Q: What surface of the transcriptional regulator MraZ does this 87-residue minibinder cover?

The target is: MAIFTGKHLHTIDEKNRLAIPSSIRKCIDEEKEGKGFYITPGMDKCLALYSPLHFEETSTKVSEPMFTNKKARTFQRLFFSMSFGVVTCDKQGRIIIPQQHKDYAGLKRDVIIVGVMDKIEIWDSQCWNEFEADNSQNFESDAEDLFRLGSVPSP

The starting binder is: HNLTPAEKREKMRQKIIRYYERLRDDYIKLIEAYAKKDTDDAKKALKVVEQHIEELKDDPNVNNSDMITHFNNAFNFFLKLKEKLAQ

A: It covers a helical stretch of the target bearing Trp128, Phe139, Leu146 and Phe147, the loop that follows, and patches near the N-terminus and Met117. Binder helices 1 and 3 make most of the contacts. All structures and binding effects here are computed predictions, not measurements.

Q: Is the binder variant with Thr69 to Ser and Phe71 to Leu better, worse or the same?

A: Worse, as predicted, so the start remains the incumbent, the best design so far. In helix 3, Ser69 preserves threonine's contacts with target Trp128 and Glu132. Leu71 keeps target Phe139 but loses Ala143 and Phe147, the likelier cost.

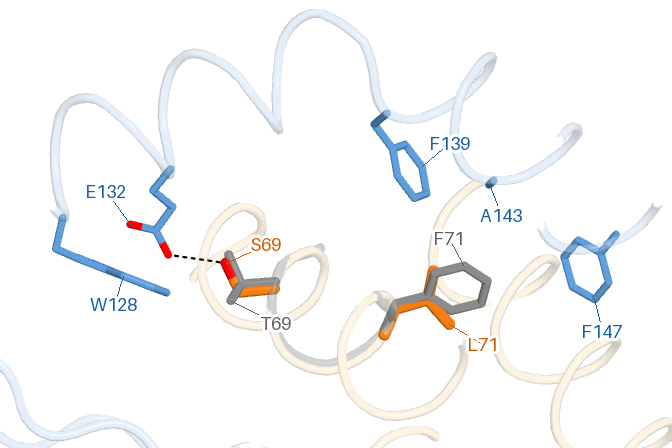
Thr69 to Ser and Phe71 to Leu, old side chains gray and new orange, with target Trp128, Glu132, Phe139 and Phe147 in blue. Here and below, any dashes link polar atoms that lie close in one sampled model; only those that persist from model to model count as bonds in the text.

Q: How do Tyr19 to Asn and Arg22 to Trp alter recognition of the target?

A: Predicted recognition worsens greatly. In helix 1, Tyr19 lies against target Phe139 and Phe147 and hydrogen-bonds to Glu144, with which binder Arg22 forms a salt bridge. The variant cannot be placed reliably, so its contacts are unknown.

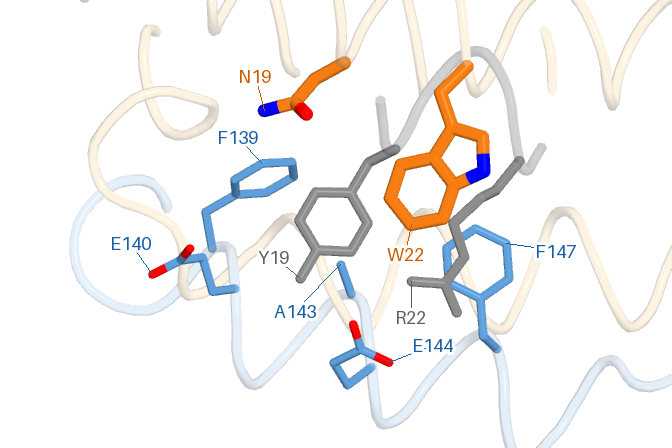
Tyr19 to Asn and Arg22 to Trp, overlaid on the incumbent's pose beside target Phe139, Glu144 and Phe147.

Q: Is Arg22 to Leu with Asn73 to Trp a downgrade?

A: Yes, a large predicted downgrade. Leu22 still touches target Phe147 but cannot pair with Glu144. In helix 3, Trp73 adds target Val114 and Trp128 to asparagine's contact with Val116. The lost charge or the added bulk could be responsible.

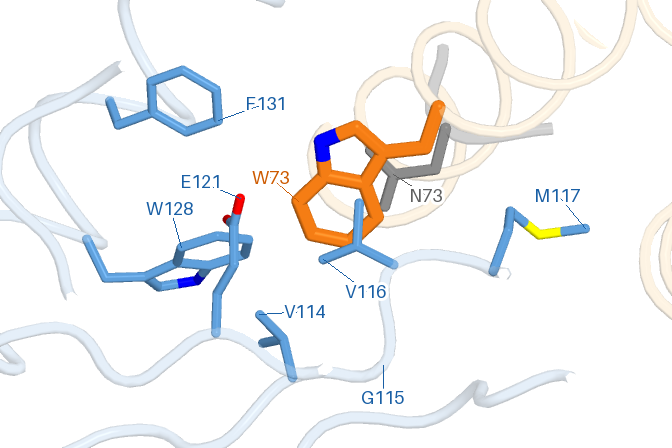
Asn73 to Trp near target Val114, Val116 and Trp128.

Q: Does His70 to Glu leave binding increased, decreased or unchanged?

A: Increased, by prediction, and this variant becomes the incumbent. In helix 3, histidine rests against target Gly6, whereas glutamate hydrogen-bonds to its backbone. A carboxylate is a good acceptor, which plausibly outweighs binder Val48 losing touch with target Met117.

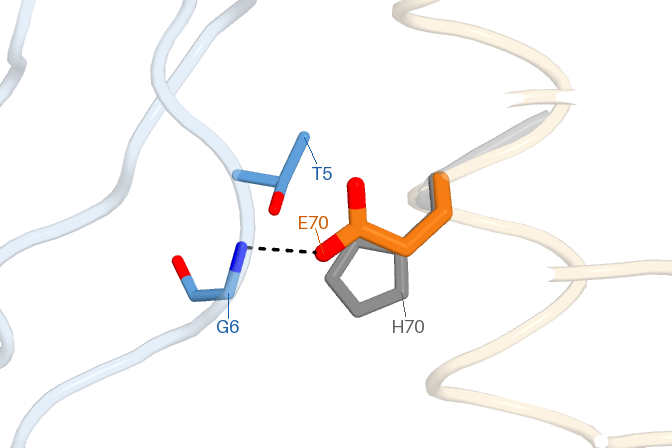
His70 to Glu beside target Thr5 and Gly6.

Q: How does Asp66 to Thr with Asn72 to Leu compare with that incumbent?

A: It is predicted to be better, and both helix 3 mutations carry forward. Asp66 forms a salt bridge with target Lys7 but sits near the negative Glu132; neutral Thr66 hydrogen-bonds to both, probably easing repulsion. Leu72 settles against target Asn135, which asparagine only grazes. Either mutation may contribute.

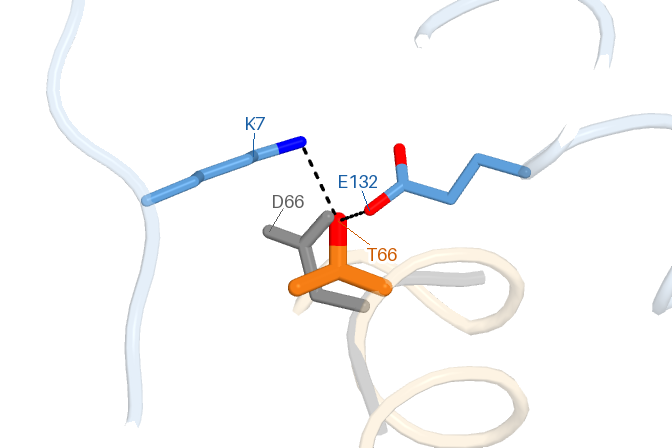
Asp66 to Thr with target Lys7 and Glu132.

Q: What does Lys44 to Arg do to recognition?

A: Predicted recognition is essentially unchanged, so lysine stays. Both long, positive residues reach from helix 2 to touch target Ile3 and hydrogen-bond to the backbone of Met1.

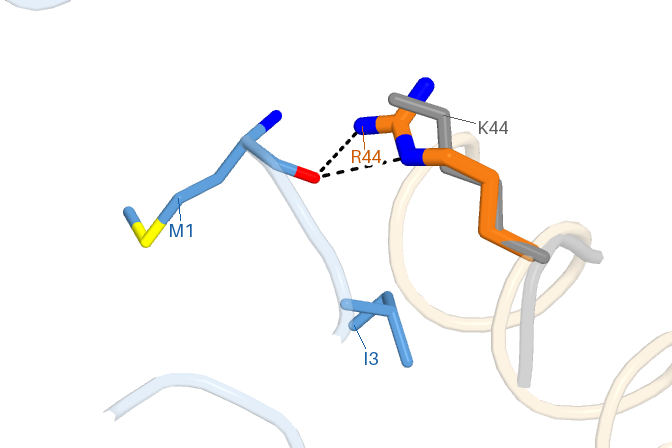
Lys44 to Arg beside target Met1 and Ile3.

Q: Should Lys44 to Tyr with Leu79 to Tyr count as a downgrade?

A: Yes, a predicted downgrade. Tyr44 keeps target Ile3 but loses the bond to Met1. In helix 3, Leu79 touches only target Leu149, while Tyr79 also reaches Leu146 and Gly150 and bonds to their backbones. The loss at Met1 may outweigh that, or burying a hydroxyl may be costly.

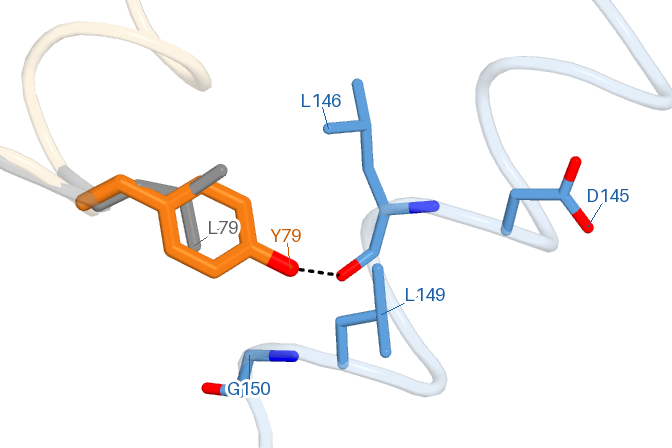
Leu79 to Tyr near target Leu146, Leu149 and Gly150.

Q: How would you classify the effect of Tyr19 to Leu with Lys29 to Glu on binding?

A: Predicted binding decreases. Leu19 retains target Phe139, Ala143 and Phe147 but loses Glu140 and the hydrogen bond to Glu144. Further along helix 1, Glu29 touches target Val152 as lysine does. The missing tyrosine seems the likelier cause, though the charge reversal may matter.

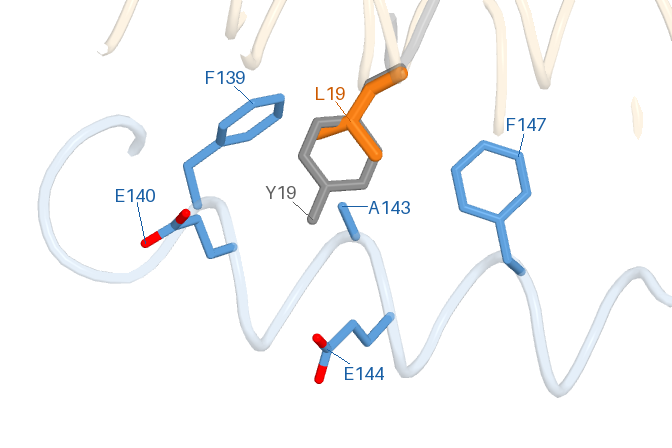
Tyr19 to Leu with target Phe139, Glu144 and Phe147.

Q: Is Asp26 to Leu with Leu79 to Phe better, worse or the same?

A: Better in the predictions, making it the incumbent. Asp26 in helix 1 hardly reaches target Phe147, Gly150 and Val152, while Leu26 nestles against them. Phe79 keeps target Leu149 and adds Leu146 and Gly150. Together they appear to bury more of this nonpolar patch.

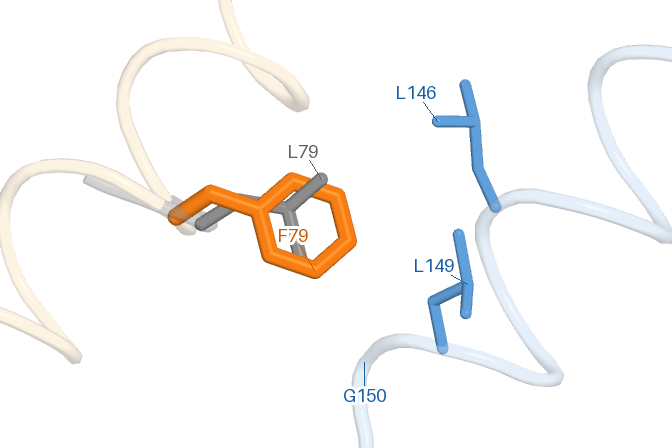
Leu79 to Phe beside target Leu146, Leu149 and Gly150.

Q: How does recognition respond to Thr66 to Asp with Phe79 to Leu?

A: It is predicted to worsen. Asp66 regains its salt bridge to target Lys7 but again puts negative charge near Glu132, and Leu79 gives up target Leu146 and Gly150. Both reversions could hurt.

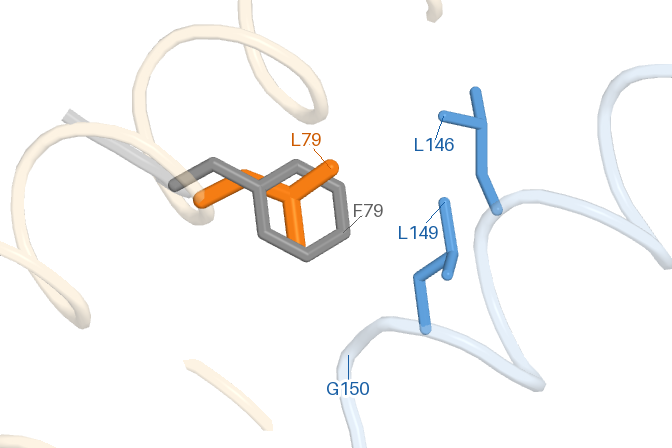
Phe79 to Leu near target Leu146, Leu149 and Gly150.

Q: Is Phe71 to Leu alone a downgrade from the incumbent?

A: Yes, a large one by prediction. Leucine again holds target Phe139 but loses Ala143 and Phe147, and a new contact between binder Met12 and target Phe139 does not compensate. With the mutation isolated, the ring's reach across this patch looks important.

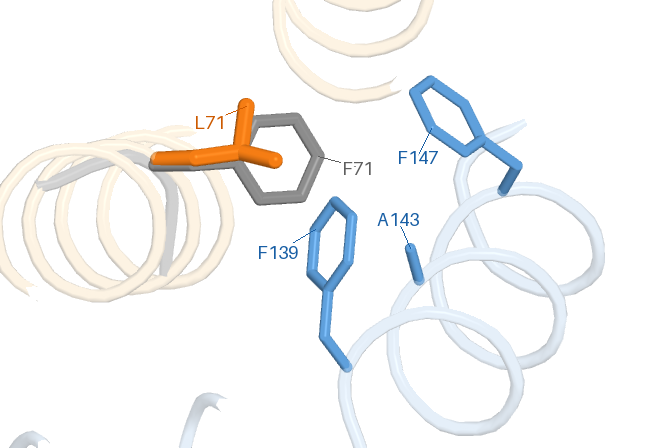
Phe71 to Leu with target Phe139, Ala143 and Phe147.

Q: Do Ile68 to Ala and Phe75 to Ile raise binding, lower it or leave it unchanged?

A: They lower predicted binding sharply. In helix 3, Ala68 keeps target Phe139 but loses Asn135 and Ser136. Ile75 still meets target Leu146 and Phe147, yet binder Leu26 and Lys29 lose target Gly150 and Val152, respectively. The smaller side chains may loosen the surrounding fit.

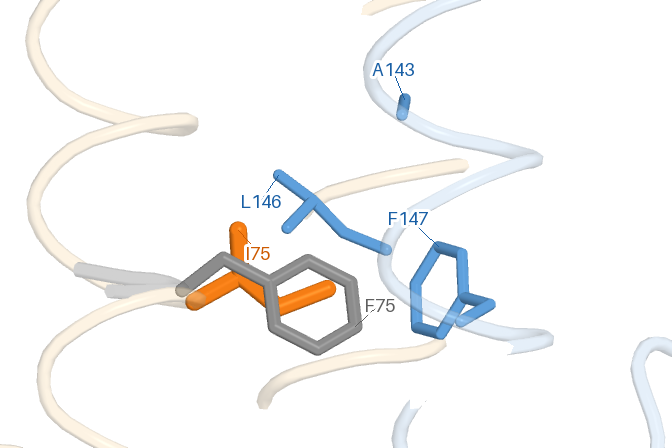
Phe75 to Ile beside target Ala143, Leu146 and Phe147.

Q: Where does Lys15 to Leu with Ile68 to Val stand against the incumbent?

A: It is predicted to be about the same, and neither is kept. Leu15 in helix 1 forfeits a salt bridge to target Glu140. Val68 loses target Ser136 but retains Asn135 and Phe139. The lost contacts seem dispensable, or are offset as binder Met12 meets target Phe139.

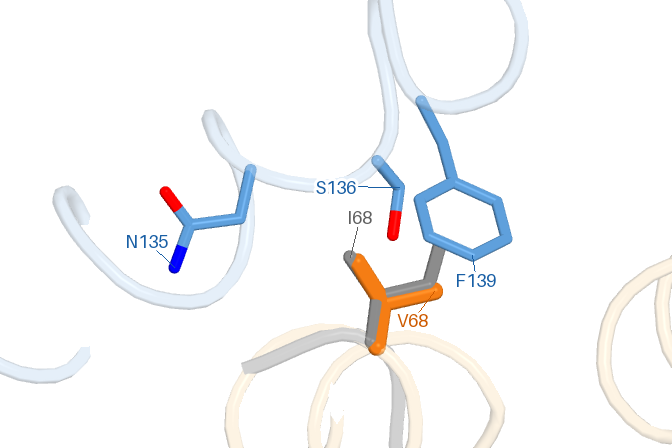
Ile68 to Val near target Asn135, Ser136 and Phe139.

Q: How do Leu26 to Ala and Ser65 to Gly change recognition?

A: Modelled recognition becomes far worse. Ala26 has no stable contact, and binder Lys29 and Phe78 also let go of the target loop around Val152. Gly65 loses serine's hydrogen bond to target Ser136, scarcely meets Glu132, and may destabilise helix 3. The effects cannot be separated.

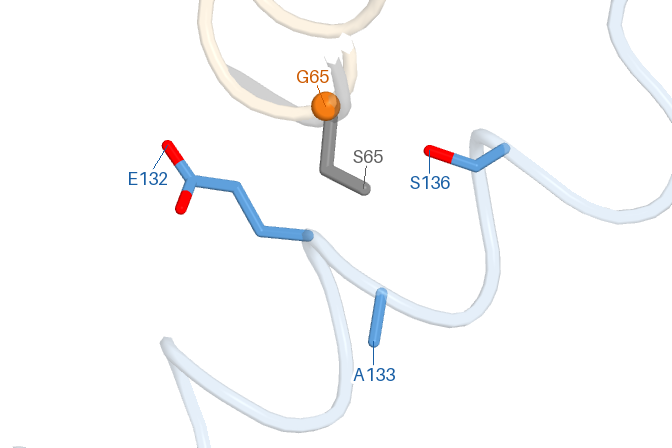
Ser65 to Gly with target Glu132, Ala133 and Ser136.

Q: Would Phe75 to Ile with Lys82 to His be a downgrade?

A: Yes, that is the prediction. Ile75 keeps target Leu146 and Phe147, though it may cover them less fully than a ring. Late in helix 3, the shorter His82 loses lysine's hydrogen bond to the backbone of target Ser151. Either could explain the drop.

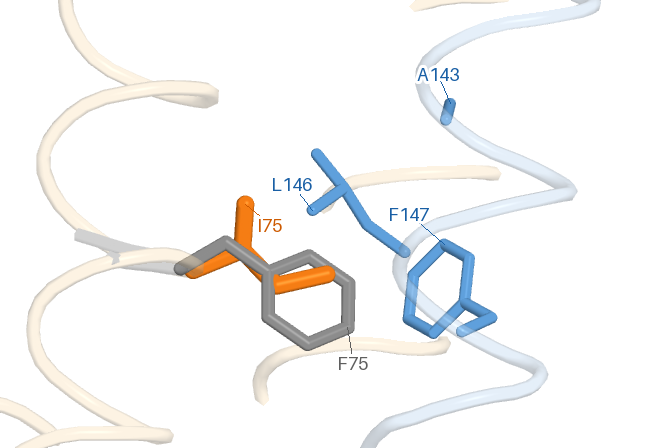
Phe75 to Ile near target Ala143, Leu146 and Phe147.

Q: With Glu83 to Phe, is binding increased, decreased or unchanged?

A: Predicted binding is about unchanged, so the incumbent stays. Glu83 in helix 3 forms a salt bridge with target Lys61, while Phe83 finds no lasting partner. That bridge apparently adds little, perhaps because water competes for the charges.

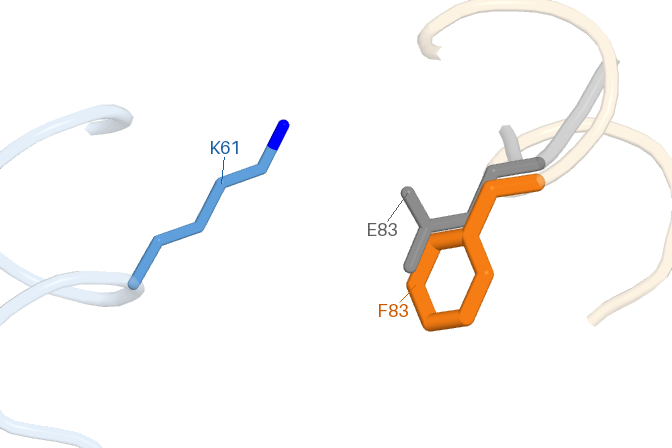
Glu83 to Phe with target Lys61.

Q: Which design is best overall?

A: The one combining Asp26 to Leu, Asp66 to Thr, His70 to Glu, Asn72 to Leu and Leu79 to Phe. It is predicted to bind far better than the start, with a confidently modelled interface.

Its sequence is: HNLTPAEKREKMRQKIIRYYERLRDLYIKLIEAYAKKDTDDAKKALKVVEQHIEELKDDPNVNNSTMITEFLNAFNFFFKLKEKLAQ

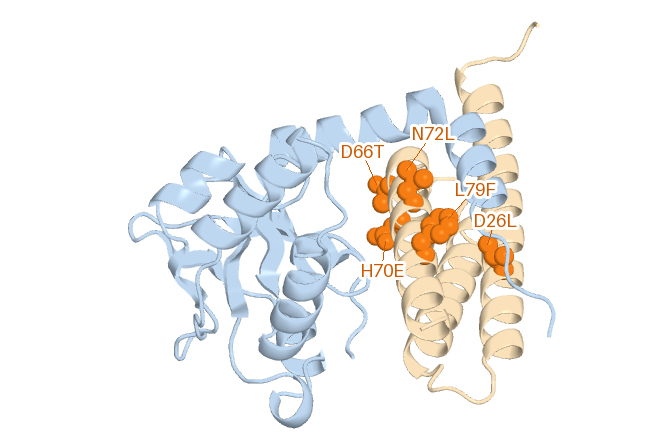
The final complex, with the target pale blue, the binder pale orange and side chains that differ from the start as orange spheres.

Q: What does this target want from a binder?

A: The predictions favor large hydrophobic side chains over the target surface from Phe139 to Val152. Binder Phe71 has the clearest support, while Tyr19, Leu26, Phe75 and Phe79 draw theirs from paired mutations. At the polar sites, they favor an acceptor such as binder Glu70 for the backbone of target Gly6, and probably neutral Thr66 between target Lys7 and Glu132 and positive Arg22 beside target Glu144.

Binder position 44 accepts lysine or arginine, 68 seems to accept isoleucine or valine, and the salt bridges from 15 and 83 look optional. The predictions argue against shrinking the central aromatic residues, and less directly against alanine at 26 or 68, glycine at 65, tryptophan at 73 and negative charge beside target Glu132.